# Nanobody substitutions against a helical face of toxin ParE2

The surface of toxin ParE2 that this nanobody covers is mostly helical, with a short loop between two helical stretches. It mixes leucine, valine and tyrosine side chains with acidic and amide groups.

Target sequence: MNKHYILRFHPDVEGDILKIYSWYEEKLVGLGNDFLQIFYSSTKLIMENPLQYSKIYKNYHRYLFRKFPYALYYIIEDNLIIVMGVFHHARDPRMIKSKLGNRTD

Starting nanobody: QVQLVESGGGVVQAGGSLRLSCAASGSLNYDQLPAWYRQAPGNVRRLVAAISSPGTYTNYEDSVRGRFTISRDNAENTVSLQMNSLKPEDTAIYYCNVPILSTKGGKPYNSWGQGTQVTVSS

Folding the sequences together gives this model.
Amino acid sequence: MNKHYILRFHPDVEGDILKIYSWYEEKLVGLGNDFLQIFYSSTKLIMENPLQYSKIYKNYHRYLFRKFPYALYYIIEDNLIIVMGVFHHARDPRMIKSKLGNRTD
Amino acid sequence: QVQLVESGGGVVQAGGSLRLSCAASGSLNYDQLPAWYRQAPGNVRRLVAAISSPGTYTNYEDSVRGRFTISRDNAENTVSLQMNSLKPEDTAIYYCNVPILSTKGGKPYNSWGQGTQVTVSS
């Protein structure tokens, strides 16, 4: 009973990732790539069992990265997993909800 | 594993322009973040500019913002750095790189190339 999921990224996630990558690379060359490796390995874990990670607001599931203080927010529509945002998890929850709301249809 | 070759460096007077090019020996994936770095004598290598996969988002270090433009050409498999209004402080060896995306804790980057020297005389 293995469900096949397709992973998609909201276009604005490119900006989220670039901002985080650049910030860490400016601190120490190589650190931004460490974040990217964890980001992509985490998306693979999410694809294996996307329902394992709880909803935290409306239809948004939240995945907390290891080693970095960021969280990945995604929704599931049928067999699509759509990454909607990547934000520092200590940010004001109201700001996170606002950013996610601005990216939803 | 991708080989990266920088070109386009040279000697210019302050206020001049140069265009650097980074050619990859293999295909650059959409999810990679090509970036330009530079290393001045006696200093560490520092990020100069980075660009998202389709080119929608860019980031620049403060000292080059507004003067440098990073771009990518997916058809030619290249990443370029247009450098305008050059200053003596921009003198450095310029490198490009693309992160190695490995789920097995591999290397953070491809091997660094020799870079391309940019020298800005006052």

All structures and effects on binding here are computed predictions, plausible perhaps, but not measurements. Numbering is sequential along each chain, with no antibody scheme. Each variant is built on the running best, initially the starting nanobody, and a substitution carries forward only if it improves on that design.

## Asparagine in place of Tyr57

Binder Tyr57, in CDR2, hydrogen-bonds to target Asp12 and lies against Asp12, Glu14 and Gly15. The asparagine variant is predicted to underperform the running best. It still touches Glu14 and Gly15 but loses Asp12, probably because it is too short. Some CDR3 contacts also disappear.

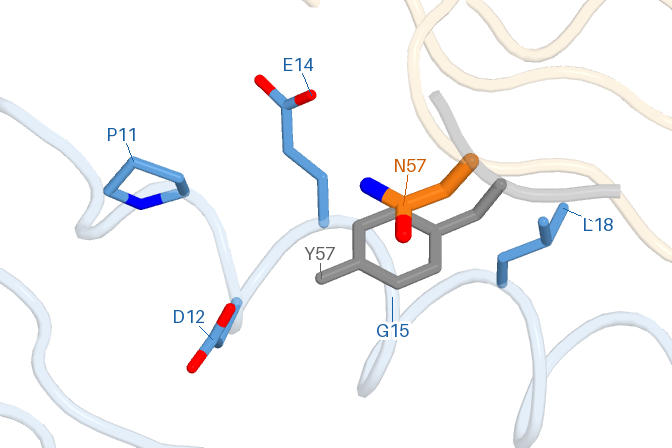
Asparagine (orange) in place of binder Tyr57 (gray), with target residues including Asp12, Glu14 and Gly15 in blue. The close-ups each come from a single predicted structure, whose polar contacts are dashed; the description keeps to bonds found in a majority of the models.

## Isoleucine in place of Leu33

Let's talk about isoleucine at CDR1 position 33, where leucine touches target Tyr21 and Leu36. It leaves predicted binding about the same, so leucine stays. Isoleucine keeps both partners and adds target Leu18, while binder Asn59 loses Leu18. These and other small shifts may cancel out.

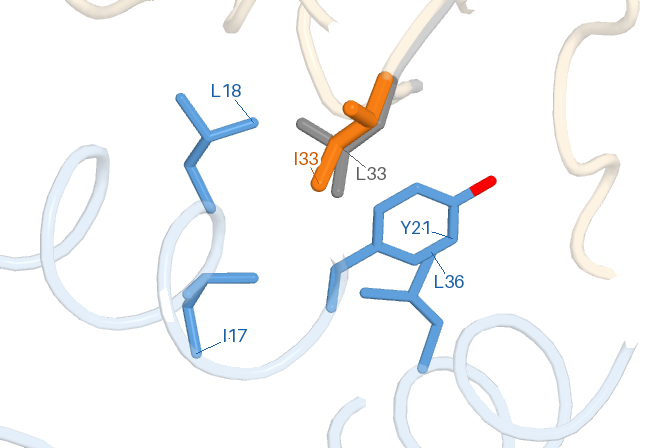
Isoleucine in place of binder Leu33, with target Ile17, Leu18, Tyr21 and Leu36.

## Aspartate in place of Pro99

Binder Pro99, in CDR3, nestles against target Tyr21, Asn33 and Leu36. Predicted affinity with aspartate turns out far lower. No reliable bound arrangement emerges, so its contacts cannot be read. Burying a charge among largely nonpolar neighbors is a likely cost, as is losing proline's rigidity.

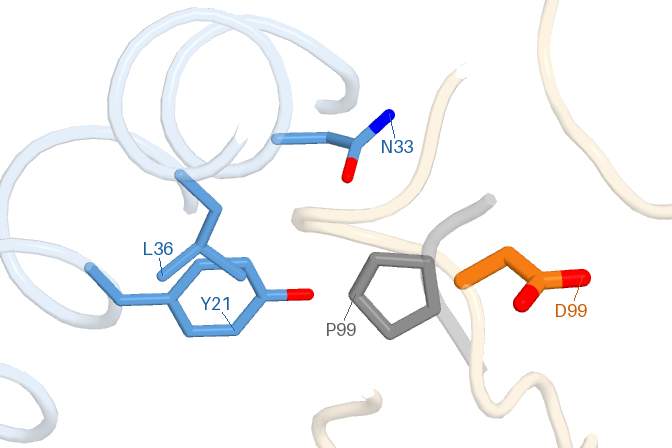
Aspartate in place of binder Pro99, overlaid on the earlier pose with target Tyr21, Asn33 and Leu36.

## Leucine in place of Asn59

Binder Asn59, in CDR2, rests on target Leu18 and Ser22. Against the running best, the leucine variant is predicted to fall far short. Its placement on the target is uncertain. Leucine is similar in size but lacks side-chain hydrogen bonding, which may matter beside target Ser22 and Glu26.

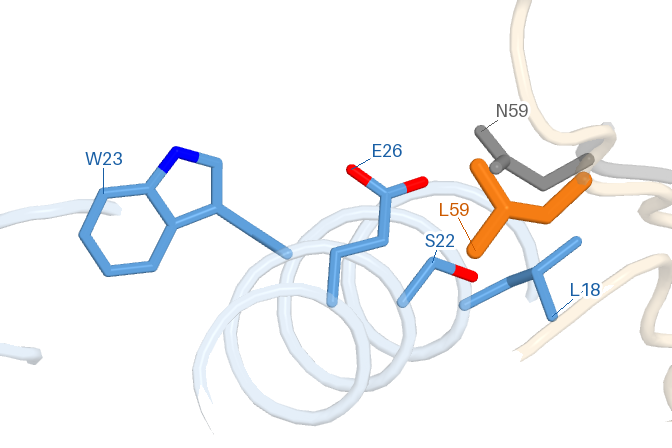
Leucine in place of binder Asn59, overlaid on the earlier pose with target Leu18, Ser22, Trp23 and Glu26.

## Tryptophan in place of Leu33

Consider tryptophan where binder Leu33 meets target Tyr21 and Leu36. It hurts predicted binding badly. The ring touches target Ile17 and Leu36 but loses Tyr21, and binder Tyr109 loses contacts with the target's loop. The indole is probably too bulky for the surfaces to fit as before.

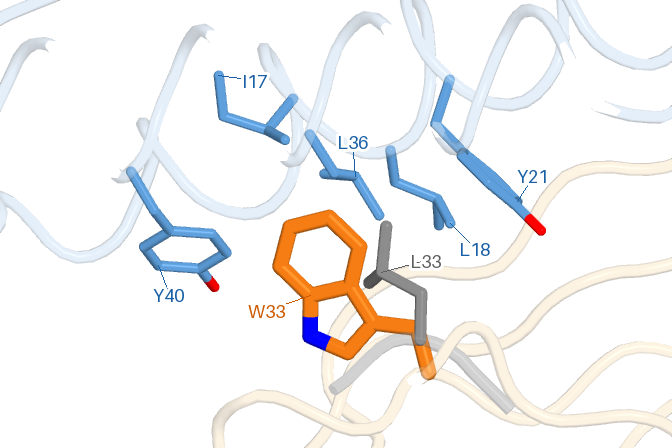
Tryptophan in place of binder Leu33, with target Ile17, Leu18, Tyr21, Leu36 and Tyr40.

## Threonine in place of Ser102

Binder Ser102, in CDR3, only grazes target Gln37. Computed affinity with threonine turns out lower. It merely brushes target Gln37 and Tyr40, while binder Pro108 and Tyr109 lose hydrogen bonds to target Asn33 and Gly30, respectively. The added methyl group may shift CDR3.

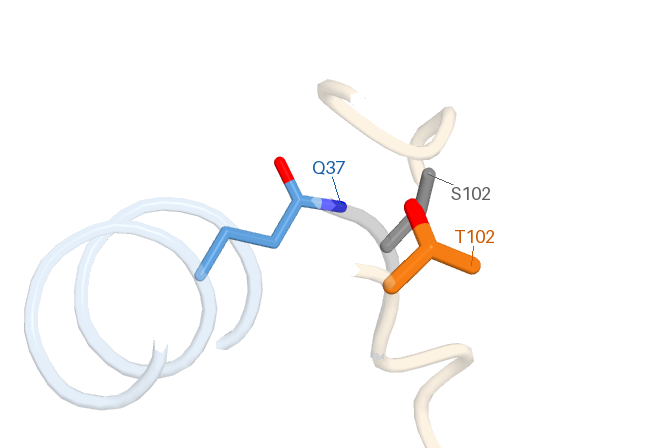
Threonine in place of binder Ser102, with target Gln37.

## Asparagine in place of Tyr109

Binder Tyr109, in CDR3, covers target Val29, Gly30 and Asn33, and hydrogen-bonds to Glu25 and the Gly30 backbone. The asparagine variant is expected to underperform the running best. The new residue makes no lasting target contact, presumably because a short amide lacks the ring's reach and surface.

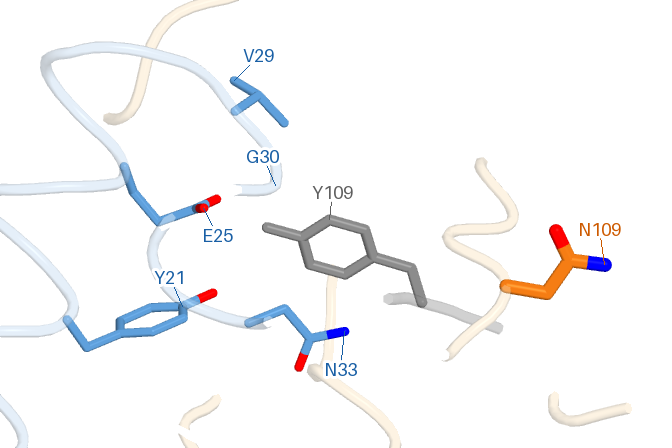
Asparagine in place of binder Tyr109, with target Glu25, Val29, Gly30 and Asn33.

## Proline in place of Tyr57

Now take proline where binder Tyr57 engages target Asp12, Glu14 and Gly15. It greatly hurts predicted binding, and no dependable complex emerges. Proline removes the ring and hydroxyl and also constrains the backbone, which may be why it fares worse than asparagine.

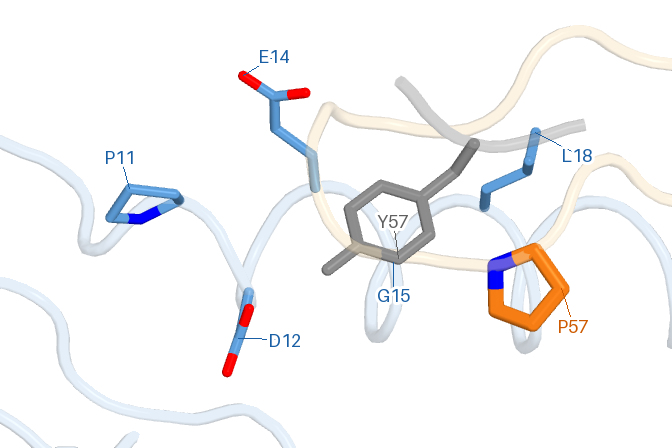
Proline in place of binder Tyr57, overlaid on the earlier pose with target Asp12, Glu14 and Gly15.

## Leucine in place of Gly106

Binder Gly106, in CDR3, hydrogen-bonds through its backbone to target Gln37. Modelled affinity with leucine turns out lower. Leucine leans on Gln37 without that bond, and binder Pro108 and Tyr109 lose hydrogen bonds too, although binder Asn59 gains one. The loop may need glycine's backbone freedom.

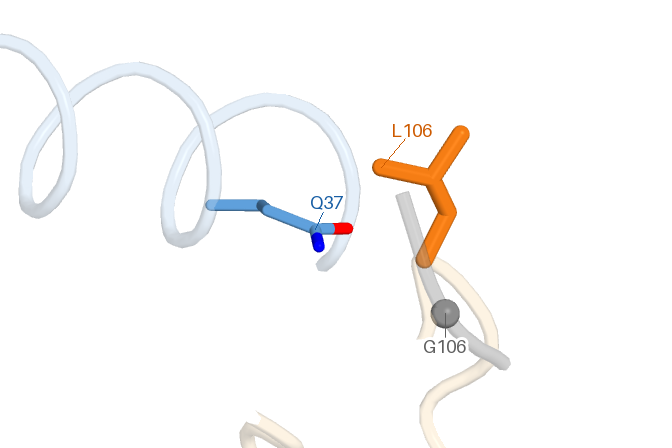
Leucine in place of binder Gly106, with target Gln37.

## Serine in place of Pro54

Binder Pro54, in CDR2, hardly reaches target Glu14. The serine variant is predicted to outperform the running best and takes over that role. Ser54 hydrogen-bonds to Glu14, and binder Ser52 now rests against the same glutamate. The likely reason is that serine offers the carboxylate hydrogen-bond donors, whereas proline has neither a hydroxyl nor a backbone NH.

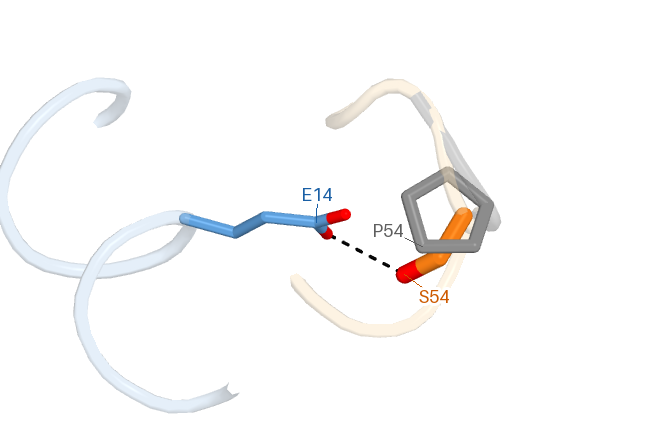
Serine in place of binder Pro54, with target Glu14.

## Phenylalanine in place of Leu101

Let's talk about phenylalanine at CDR3 position 101, where leucine now touches target Leu36 and Tyr40. It hurts predicted binding. The ring keeps both partners, and binder Tyr57 stops resting against target Asp12. The contacts do not clearly explain the drop, though a flat ring may fit less comfortably.

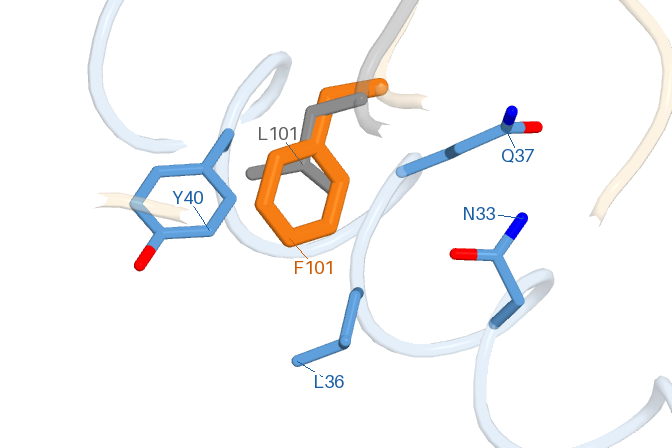
Phenylalanine in place of binder Leu101, with target Asn33, Leu36, Gln37 and Tyr40.

## Arginine in place of Ser54

Binder Ser54 hydrogen-bonds to target Glu14. Predicted affinity with arginine turns out lower. Arginine lies against Glu14 with no hydrogen bond or salt bridge, and binder Tyr57 loses its packing against target Asp12. A well-placed small donor seems more useful here than an opposite charge.

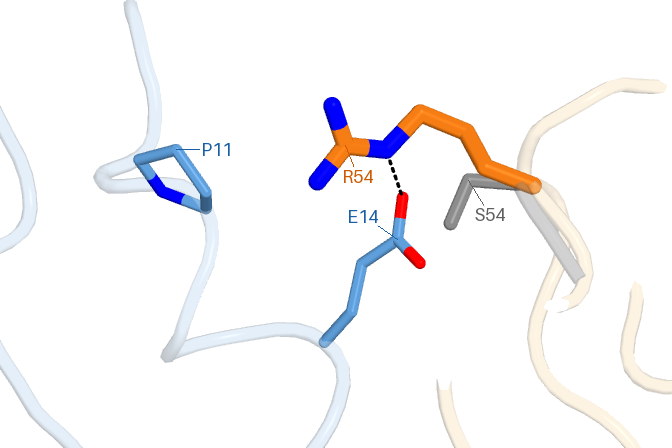
Arginine in place of binder Ser54, with target Pro11 and Glu14.

## Isoleucine in place of Leu33, alongside Ser54

In the running best, binder Leu33 now touches target Leu18, Tyr21 and Leu36. The isoleucine variant is predicted to outperform it, so Ile33 carries forward with Ser54.

Isoleucine has the same partners. Elsewhere, binder Lys107 gains a salt bridge to target Asp34, while binder Tyr57 loses packing against target Asp12. The local contacts do not explain the gain, but the different branching may subtly reseat the nanobody. Since this substitution is about neutral alongside Pro54, its value apparently depends on the rest of the design.

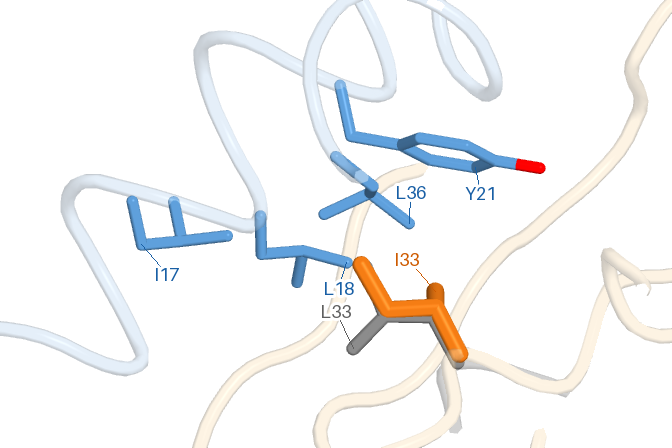
Isoleucine in place of binder Leu33, among target Ile17, Leu18, Tyr21 and Leu36.

## Valine in place of Pro108

Consider valine where binder Pro108, in CDR3, sits against target Asn33 and Gln37. It hurts modelled binding. Valine has no persistent target contact, and binder Asn110 loses its hydrogen bond to Asn33, although the backbone of binder Ile100 gains one to Gln37. Proline probably holds this stretch against the helix.

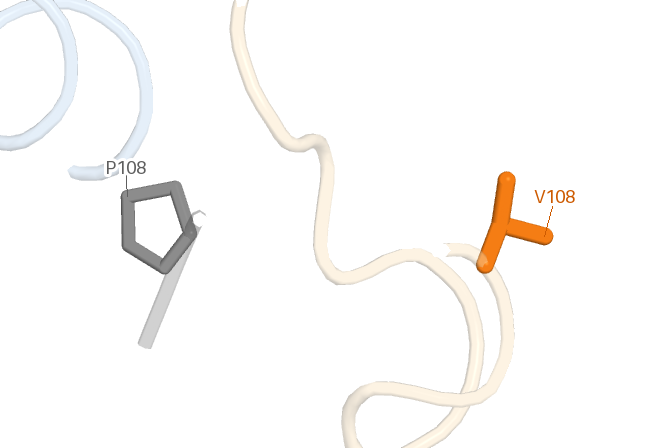
Valine in place of binder Pro108, with the earlier binder overlaid on the new pose.

## Tyrosine in place of Leu101

Binder Leu101 contacts target Leu36 and Tyr40. Computed affinity with tyrosine turns out lower. The ring keeps only Tyr40. Binder Ser102 also loses its backbone hydrogen bond to target Gln37, and the Lys107 salt bridge disappears. Together with phenylalanine, this suggests that aromatic rings suit the site less well than leucine.

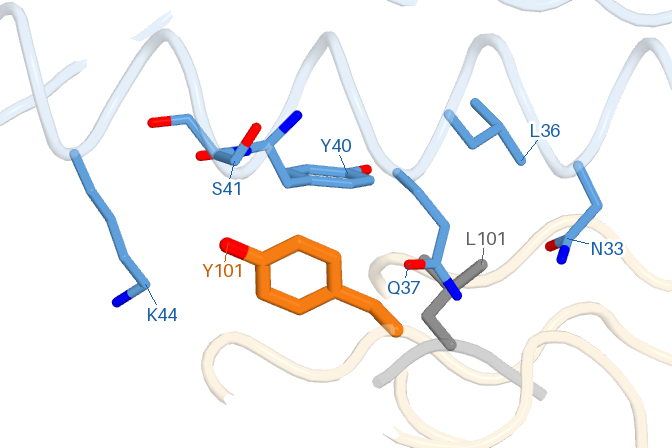
Tyrosine in place of binder Leu101, with target residues including Leu36, Gln37 and Tyr40.

## Arginine in place of Lys107

Binder Lys107, in CDR3, forms a salt bridge with target Asp34. The arginine variant is predicted to roughly match the running best, so lysine stays. Arginine makes the same bridge, suggesting that charge matters more here than exact shape.

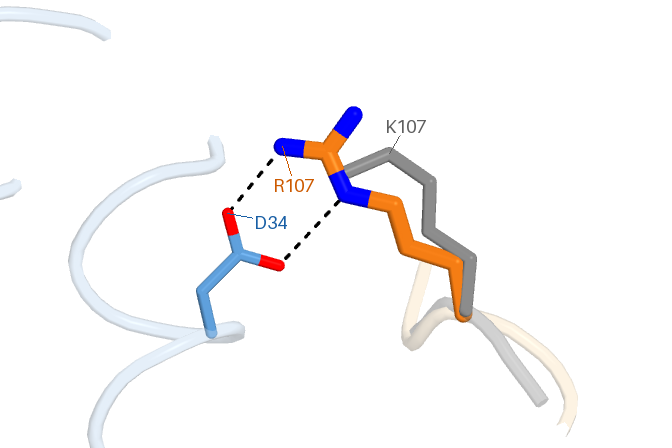
Arginine in place of binder Lys107, with target Asp34.

## Leucine in place of Ser102

Now take leucine where the backbone of binder Ser102 hydrogen-bonds to target Gln37. It hurts predicted binding. Leucine touches Gln37 without that bond, and contacts shift along CDR3, including loss of the Lys107 salt bridge. As with threonine, extra bulk seems to disturb the loop.

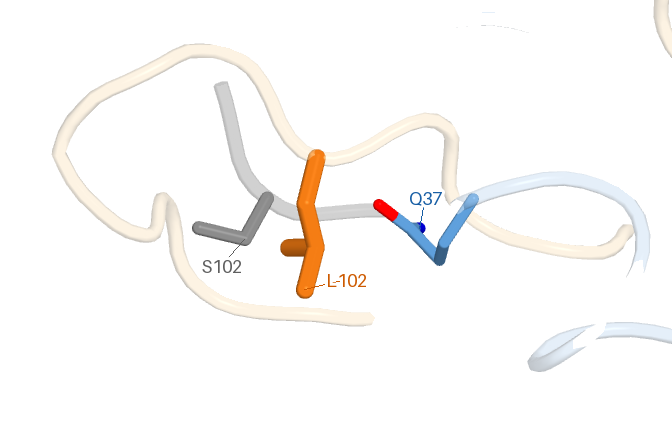
Leucine in place of binder Ser102, with target Gln37.

## The design with Ile33 and Ser54

The overall best has isoleucine in place of Leu33 and serine in place of Pro54. It is predicted to bind far better than the starting nanobody, with a confidently modelled interface.

Final sequence: QVQLVESGGGVVQAGGSLRLSCAASGSLNYDQIPAWYRQAPGNVRRLVAAISSSGTYTNYEDSVRGRFTISRDNAENTVSLQMNSLKPEDTAIYYCNVPILSTKGGKPYNSWGQGTQVTVSS

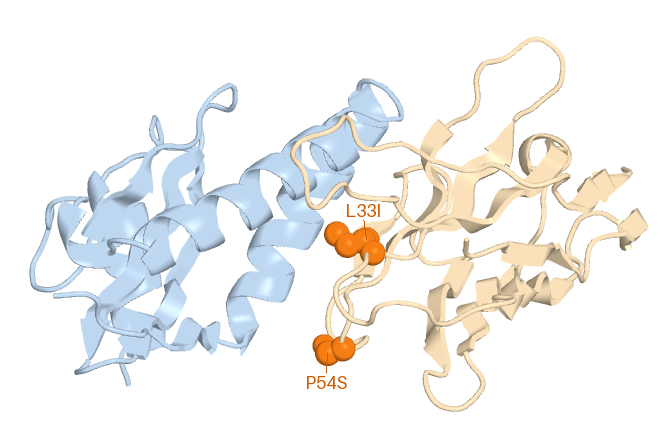
The whole final complex, with the target pale blue, the binder pale orange, and the binder's Ile33 and Ser54 side chains as orange spheres.

## What ParE2 wants from a binder

Over target Leu18, Tyr21, Leu36 and Tyr40, the predictions favor medium-sized aliphatic side chains, supplied by binder Ile33 and Leu101. Binder framework residues Tyr37, Leu47 and Trp112 cover the region from target Tyr21 to Val29, though no variant tests them.

At the target's acidic residues, the predictions favor polar partners of suitable length. Binder Ser54 joins Ser52 and Ser53 in hydrogen-bonding to target Glu14, binder Tyr57 reaches target Asp12, and binder Asn59 bonds to target Glu26. Either lysine or arginine at binder position 107 pairs with target Asp34.

Along target Asn33 and Gln37, the predictions favor keeping the residues that probably shape CDR3: Pro99, Ser102, Gly106 and Pro108. Binder Tyr109 is also preferred to asparagine, though it and Gly106 are tested only in the starting design and are not among the final contacts.

The binder substitutions most worth avoiding, by these predictions, are tryptophan at 33, proline at 57, leucine at 59 and aspartate at 99. Aromatic rings at 101, larger side chains at 102 and arginine at 54 carry smaller but clear predicted costs.